# Mutating an antibody Fv against a Pandoraea DUF4440 protein

The surface this antibody covers on its target, a DUF4440 domain-containing protein from Pandoraea, runs from helices across a set of strands and takes in a few loop residues.

Target sequence: MAGKHIDAVRQLESARFEAMIEGDVDELEKLLADDLFYVHSNGKRETKREFLDAISSGRRRYLDIDVDPKAQELRQFGDTVVVTGKLKVELETATGSLASQMTYTAVHKLLAEAWLVISWQATRMASAD

Starting Fv: VH: QVQLQESGPGLVKPSETLSLTCTVSGFSYSGYYWHWVRQAPGKGLEWLGVITSSGSTYYNTPFTSRLTISVDTSKNQFSLKLSSVTAADTAVYYCARSRKQYIDHWGQGTLVTVSS VL: EIVLTQSPDFQSVTPKEKVTITCRASQSLFQRIHWYQQKPDQSPKLLIKHRSSLVSGIPSRFSGSGSGTDFTLTINSLEAEDAATYYCQQVHGNLFTFGQGTKLEIK

Modelled complex:
Amino acid sequence: MAGKHIDAVRQLESARFEAMIEGDVDELEKLLADDLFYVHSNGKRETKREFLDAISSGRRRYLDIDVDPKAQELRQFGDTVVVTGKLKVELETATGSLASQMTYTAVHKLLAEAWLVISWQATRMASAD
Amino acid sequence: QVQLQESGPGLVKPSETLSLTCTVSGFSYSGYYWHWVRQAPGKGLEWLGVITSSGSTYYNTPFTSRLTISVDTSKNQFSLKLSSVTAADTAVYYCARSRKQYIDHWGQGTLVTVSS
Amino acid sequence: EIVLTQSPDFQSVTPKEKVTITCRASQSLFQRIHWYQQKPDQSPKLLIKHRSSLVSGIPSRFSGSGSGTDFTLTINSLEAEDAATYYCQQVHGNLFTFGQGTKLEIK
Repeated sequence: MAGKHIDAVRQLESARFEAMIEGDVDELEKLLADDLFYVHSNGKRETKREFLDAISSGRRRYLDIDVDPKAQELRQFGDTVVVTGKLKVELETATGSLASQMTYTAVHKLLAEAWLVISWQATRMASAD
Repeated sequence: QVQLQESGPGLVKPSETLSLTCTVSGFSYSGYYWHWVRQAPGKGLEWLGVITSSGSTYYNTPFTSRLTISVDTSKNQFSLKLSSVTAADTAVYYCARSRKQYIDHWGQGTLVTVSS
Repeated sequence: EIVLTQSPDFQSVTPKEKVTITCRASQSLFQRIHWYQQKPDQSPKLLIKHRSSLVSGIPSRFSGSGSGTDFTLTINSLEAEDAATYYCQQVHGNLFTFGQGTKLEIK
């Protein structure tokens, strides 16, 4: 019961990261709540519309998102799953690319019959070797 | 349900242009990339080039002067032209479909022999 | 240009054994490495994407790992149908590169 929801959220998080890499805003639309609160590792906040517009316009292009499976923990609280973890991200920039490592918290909520991300918060870590 | 099928002459004379067509069935989405990859007998895979969903082409460095990849969306086809072939161009030629980073479907391959 | 170098070129293996194939990149790839299986006289088939994500329908005995420039494909309990050539692949700036291949044969 609880394990079934945890596994579903784990798979949806992987699907979200691949959709971000692919720039697949139609898939991202299905995975994100309309009232999404998205905070990047530099403290910038985006709504769902702002987040999707940055990807669809090409202003933010994810080259890679590499989640550490050993650092990922998922905890269920009723219709809410809290994911904490670590990842490395590589973003394309005007002059090349920028890689960074961060910790994150993602909150998924069961809304109607779908698990949707309602909140994301990332904290930048020191550069890894 | 996507299927890719290579077609074209199996024998090409040296110095001539190798020309192949890939017919795509089940094609309903324009976000994919379309590749040509070859494999000389007993050898490994050699990537030749890609045409992206926006129509941009990217070619492996040794082939930039000889290779043309094009698409005909009205026929659900994309094509390879490789000019000035030699015996070194004898290989099985595959067409393929990819997402941005990896190939998810391959054609069955067609052998092209370059011989006088 | 990013070069992928696989090891070994060839390995004779026994069923039920754990088999490890390596792929070394000339520069860091994060998880931008993908693995393909090509059985004799067949087209290649995608096994693993993004270093460790198993493609639907691929047996769980296959796994991928690695970091930086060093990546590994593992077959935890080899089966006879796994006799094939395995390729790693990367993309950088829309330019794809394959490793030279690793051939596995059953003893």

Numbering is sequential along each chain and follows no antibody scheme. Every structure and binding effect here is computed, and none is measured. Each mutant is built on and compared with the parent sequence, meaning the best design up to that point.

## 1. Light-chain F30W and Q31S

This pair enlarges an aromatic ring in CDR-L1 and shortens its polar neighbour. The starting Fv cannot be placed reliably on the target, so the original contacts are unknown. The predicted classification for this mutant is affinity-reducing. Its placement is also uncertain, and the two effects cannot be separated.

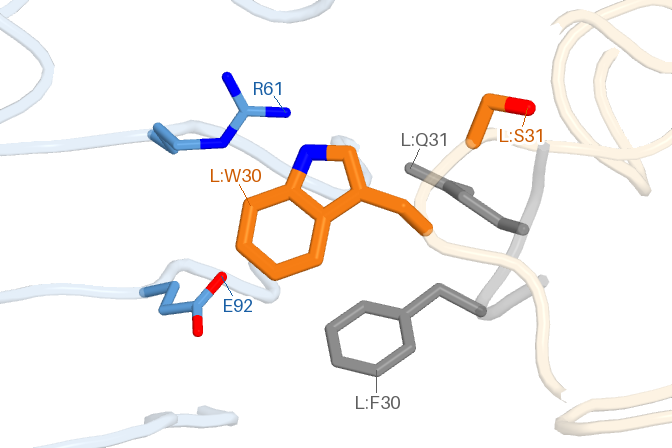
Light-chain F30W and Q31S with target R61 and E92, the parent overlaid on the mutant's pose (old side chains gray, new ones orange, target residues blue). The close-ups each come from a single predicted structure, whose polar contacts are dashed; the text goes by what most predictions agree on, which may be fewer bonds.

## 2. Heavy-chain R99Y

A CDR-H3 arginine with no assignable partner becomes a neutral aromatic. Relative to the parent sequence, predicted binding deteriorates. No dependable binding mode emerges, so the lost positive charge is only a possible cause.

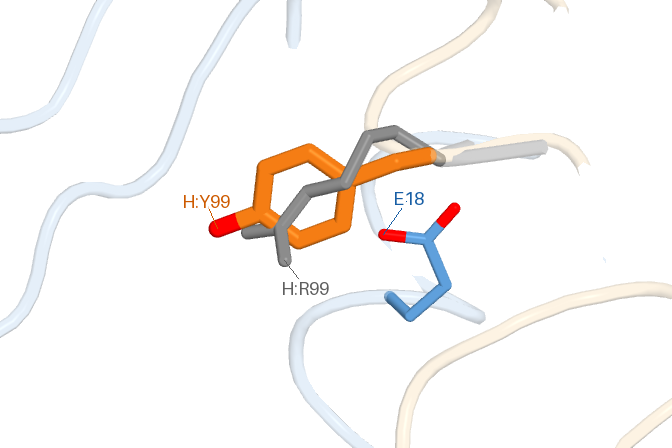
Heavy-chain R99Y with target E18, the parent overlaid on the mutant's pose.

## 3. Heavy-chain Y102D

A small acid replaces a CDR-H3 tyrosine whose contacts are likewise unknown. Modelled binding of the target weakens after Y102D. The complex remains poorly defined, and either the missing ring or the added charge could be responsible.

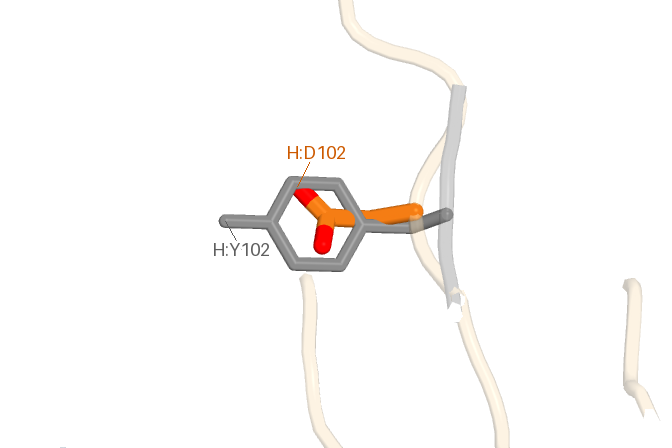
Heavy-chain Y102D, the parent overlaid on the mutant's pose, with no target residue near enough to draw.

## 4. Heavy-chain Q101D and light-chain K49Y

One mutation adds an acid to CDR-H3, and the other trades a framework lysine for tyrosine. Neither original residue has known contacts. For binding to the target, the pair is predicted to be harmful. There is no trustworthy structure to explain this, though both mutations lower the Fv's net charge.

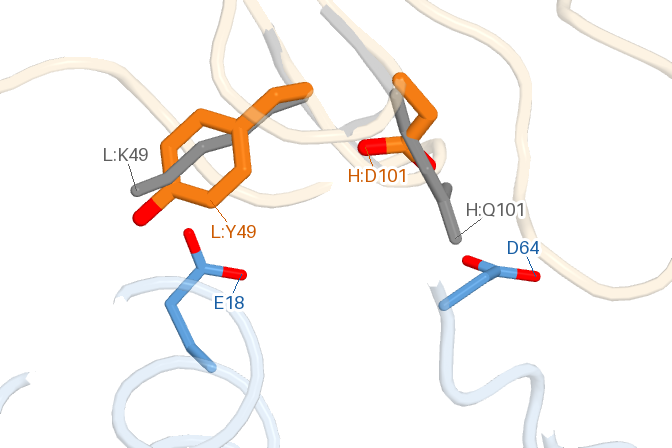
Heavy-chain Q101D and light-chain K49Y with target E18 and D64, the parent overlaid on the mutant's pose.

## 5. Light-chain R32I

A CDR-L1 arginine, its partners undetermined, becomes a branched hydrophobic residue. This mutant's computed classification is affinity-reducing. Its position on the target is unresolved, but once again removing a positive charge goes with a poorer result. The starting Fv remains the parent sequence.

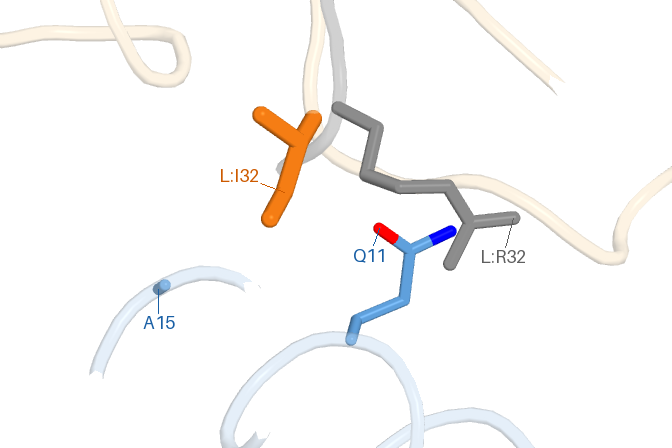
Light-chain R32I with target Q11 and A15, the parent overlaid on the mutant's pose.

## 6. Light-chain Q31K

The neutral CDR-L1 glutamine, with no established contacts, becomes a longer, positively charged lysine. Compared with the parent sequence, predicted binding improves, and Q31K is carried forward.

The Fv now settles into a well-defined position. Light-chain K31 lies against target D64 and D66, hydrogen bonds through its own backbone to D64, and also bonds to the backbone of target I65. A flexible cation plausibly suits this strand because it can lie between two acids while offsetting their charge.

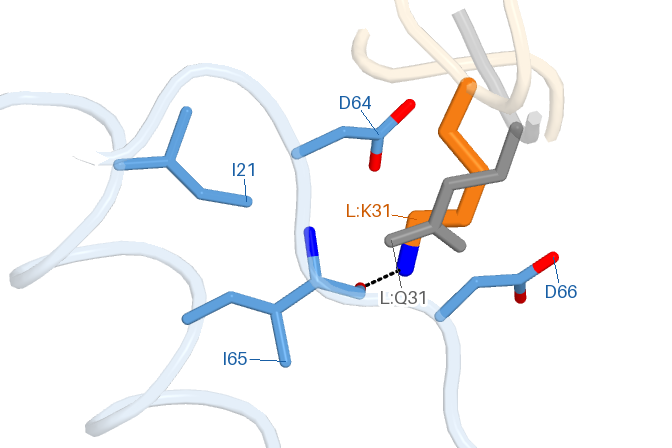
Light-chain Q31K with target I21, D64, I65 and D66.

## 7. Heavy-chain R99K and Q101F

In CDR-H3, R99 forms a salt bridge with target D24. Heavy-chain Q101 rests on target I21 and E22, bonds through its backbone to E22, and hydrogen bonds to the backbone of target L63. Predicted binding deteriorates sharply after the two mutations.

The defined binding mode is lost. Lysine keeps the charge, whereas a phenylalanine side chain cannot hydrogen bond, so Q101F is the likelier cause, though this mutant alone cannot show it.

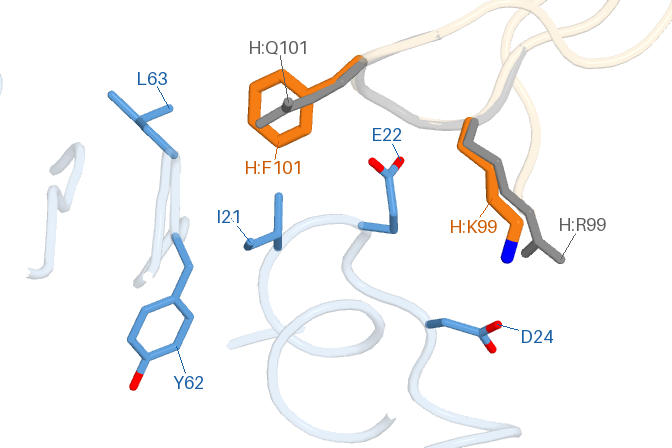
Heavy-chain R99K and Q101F, overlaid on the parent's pose, with target I21, E22, D24, Y62 and L63.

## 8. Light-chain K31H and R32F

Rings replace two CDR-L1 cations. Light-chain K31 holds the target strand from D64 to D66, while R32 leans on target L63 and D64 and pairs with E90. For binding, the combination is expected to be very harmful. The Fv no longer has a clear placement, perhaps because two charges that complement the acidic strands disappear together. Their separate shares are unknown.

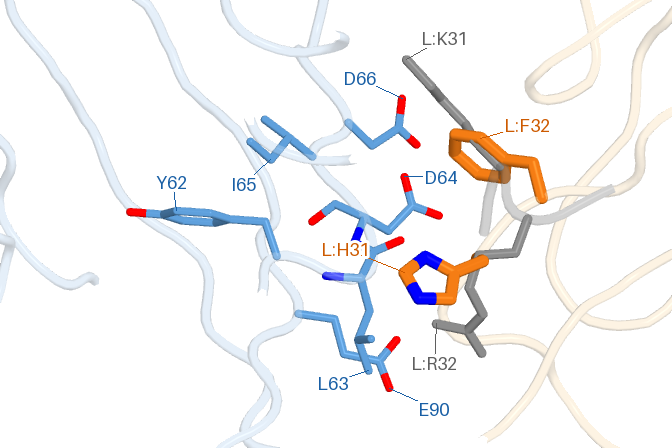
Light-chain K31H and R32F, overlaid on the parent's pose, with target Y62, L63, D64, I65, D66 and E90.

## 9. Light-chain F30I

This CDR-L1 phenylalanine sits against target D64 and E90, and isoleucine keeps the position hydrophobic while changing its shape. The mutant is predicted to be strongly affinity-reducing. No reliable complex remains, which suggests that a short, branched side chain cannot stand in for a broad, flat ring here.

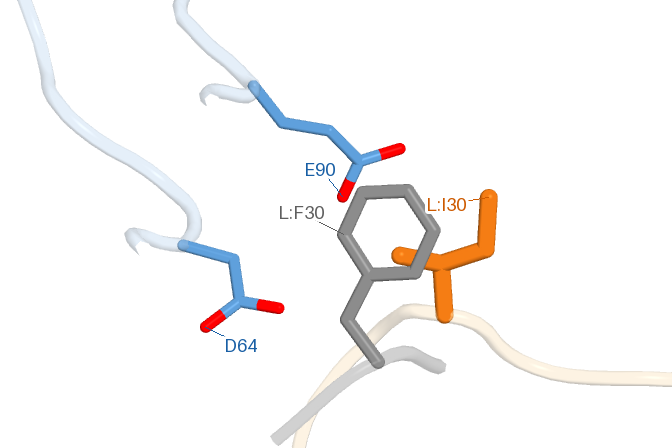
Light-chain F30I with target D64 and E90.

## 10. Heavy-chain R99K

The arginine that pairs with target D24 becomes lysine, this time with no accompanying mutation. Relative to the parent sequence, computed binding improves, and R99K is kept.

The salt bridge survives, and light-chain H50 gains a contact with target I21. The smaller cation may let the Fv sit a little more snugly. This result also points to heavy-chain Q101F as the damaging half of mutant 7.

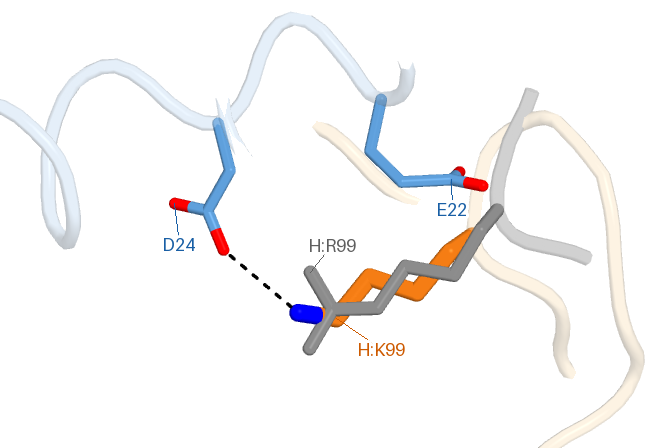
Heavy-chain R99K with target E22 and D24.

## 11. Light-chain R51L

Leucine replaces a CDR-L2 arginine that makes a salt bridge with target D66. Modelled binding of the target falls steeply after R51L. The Fv's orientation becomes uncertain. Leucine cannot pair with a carboxylate, so the salt bridge is probably an important anchor.

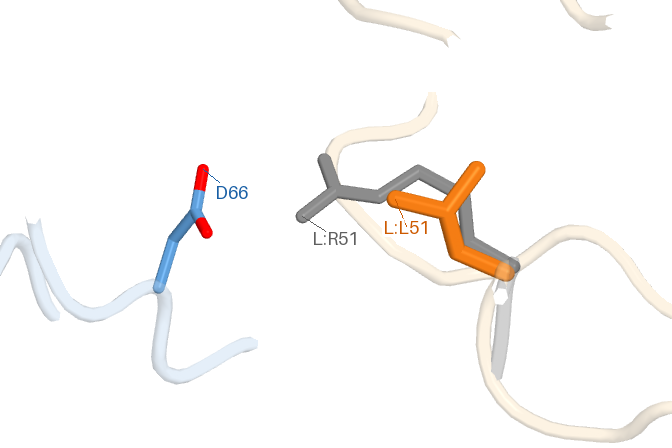
Light-chain R51L, overlaid on the parent's pose, with target D66.

## 12. Light-chain S53K

This small CDR-L2 serine hydrogen bonds to target E18, and the mutation puts a positive charge beside that acid. For binding to the target, S53K is predicted to be severely harmful.

The mutant has no dependable placement. Lysine may be too long for a spot that fits a hydroxyl, or it may crowd the antibody's other cations. Opposite charge alone does not appear to be enough.

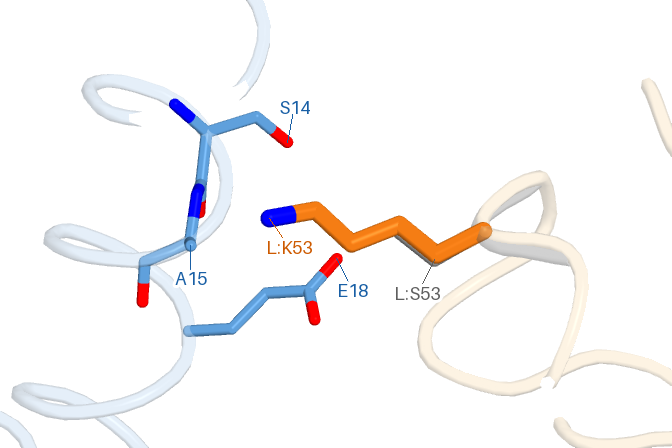
Light-chain S53K, overlaid on the parent's pose, with target S14, A15 and E18.

## 13. Heavy-chain Y102F

The CDR-H3 tyrosine resting on target E22 loses its hydroxyl. The predicted classification is roughly affinity-neutral. Phenylalanine touches the same glutamate, so the ring seems to be the useful part, consistent with the poorer result for Y102D. The parent sequence keeps tyrosine.

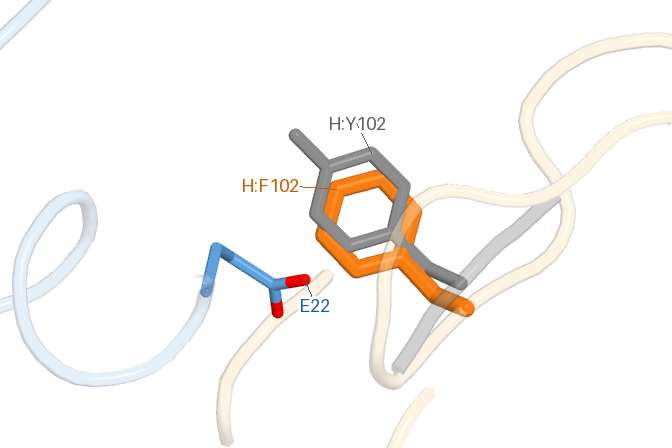
Heavy-chain Y102F with target E22.

## 14. Light-chain F30W

In the current parent sequence, F30 contacts only target D64. Tryptophan adds a second, fused ring. Against that parent, predicted binding improves greatly, and F30W is carried forward.

Light-chain W30 keeps the D64 contact and spreads over target K88, V89, E90 and A99. The wider flat face probably explains the gain, matching the order of tryptophan over phenylalanine over isoleucine. Mutant 1 also carried F30W, but alongside Q31S and in the starting background, so the benefit seems to depend on context, perhaps on a cation next door.

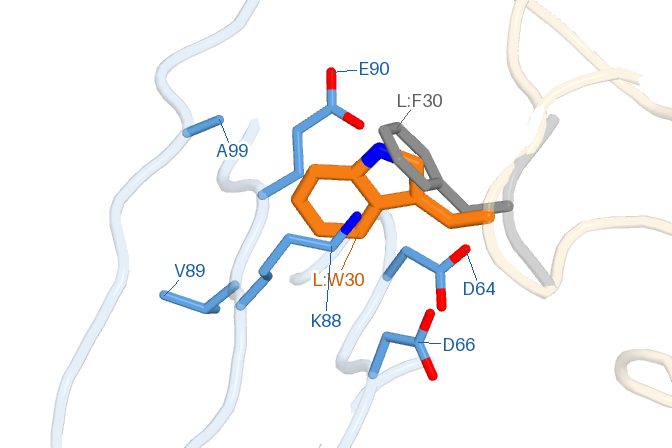
Light-chain F30W with target D64, D66, K88, V89, E90 and A99.

## 15. Light-chain K31Y

Tyrosine replaces the lysine that touches target D66 and hydrogen bonds with D64 and the I65 backbone. Computed binding deteriorates drastically after K31Y. The binding mode dissolves even with light-chain W30 present. A rigid, neutral ring likely supplies neither the charge nor the flexibility this position needs.

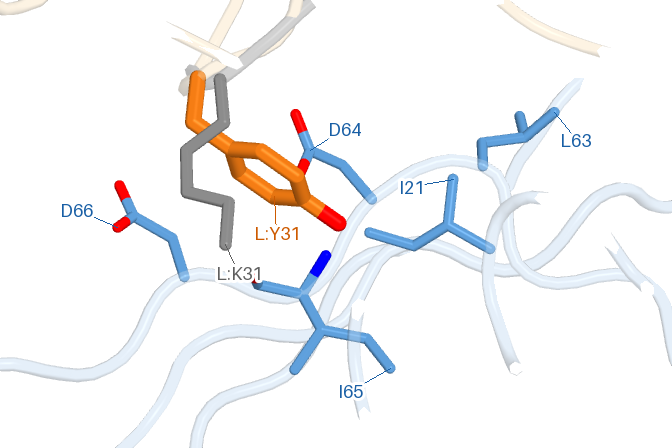
Light-chain K31Y, overlaid on the parent's pose, with target I21, L63, D64, I65 and D66.

## 16. Heavy-chain K100R and light-chain K31R

Two lysines become arginines. Heavy-chain K100, in CDR-H3, lies against target E22 and bonds to it through its own backbone, while light-chain K31 runs along target D64, I65 and D66. For binding, the pair is predicted to be beneficial, and both mutations are kept.

Heavy-chain R100 retains those contacts and adds a hydrogen bond to the backbone of target E22, although it comes near the like-charged target R61. Light-chain R31 keeps its D64 and D66 contacts, gives up the I65 bond and gains a salt bridge with target E18. Arginine's longer reach and extra hydrogen bond donors may help at either site, but neither mutation can be credited alone.

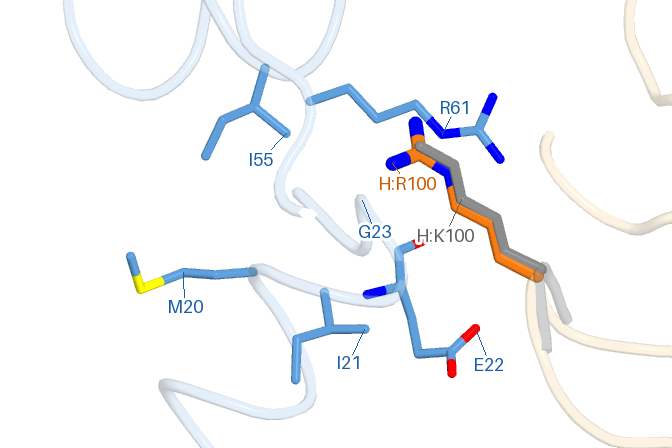
The mutation heavy-chain K100R with target M20, I21, E22, G23, I55 and R61.

## 17. Heavy-chain Q101R

Arginine replaces the glutamine that sits on target I21 and E22 and hydrogen bonds to the L63 backbone. This mutant is classified by the prediction as affinity-reducing, so glutamine stays.

Heavy-chain R101 preserves the I21 and E22 contacts, but its hydrogen bond moves from the backbone of target L63 to that of Y62. That shift does not clearly explain the loss. Together with the mutants containing Q101D and Q101F, it suggests that a neutral, medium-length amide fits best.

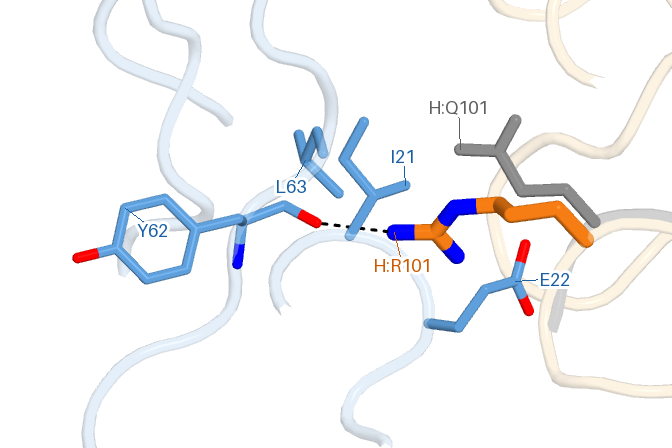
Heavy-chain Q101R with target I21, E22, Y62 and L63.

## The resulting Fv and what this target wants

The best design is mutant 16, with predicted binding far better than the start and a confidently modelled interface. Relative to the starting Fv, it carries heavy-chain R99K and K100R and light-chain F30W and Q31R.

Final Fv: VH: QVQLQESGPGLVKPSETLSLTCTVSGFSYSGYYWHWVRQAPGKGLEWLGVITSSGSTYYNTPFTSRLTISVDTSKNQFSLKLSSVTAADTAVYYCARSKRQYIDHWGQGTLVTVSS VL: EIVLTQSPDFQSVTPKEKVTITCRASQSLWRRIHWYQQKPDQSPKLLIKHRSSLVSGIPSRFSGSGSGTDFTLTINSLEAEDAATYYCQQVHGNLFTFGQGTKLEIK

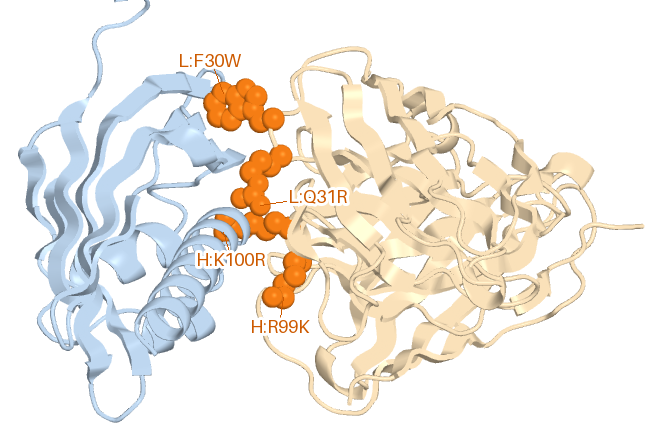
The whole final complex, with the target pale blue, the Fv pale orange and the side chains that differ from the start as orange spheres.

The predictions favor a binder that meets this acidic surface with well-placed cations. Light-chain R31 and K49 pair with target E18, light-chain R32 with target D64 and E90, light-chain R51 with target D66, and heavy-chain K99 with target D24. Lysine is preferred to arginine at heavy-chain 99, while either serves at light-chain 31.

They also favor a broad aromatic at light-chain 30, preferably tryptophan, to cover the target strands. On the helix, target E22 is the hub, surrounded by heavy-chain residues 99 to 102 and light-chain H50. Here the models favor glutamine at heavy-chain 101 to link helix and strand, tyrosine or phenylalanine at heavy-chain 102, and a small hydrogen bonding residue at light-chain 53 facing target E18.

The changes to avoid, on these predictions, are swapping interface cations for hydrophobic or aromatic residues, putting acids into CDR-H3, removing the ring at light-chain 30, and forcing long cations into light-chain 53 or heavy-chain 101, where shorter polar side chains already make hydrogen bonds.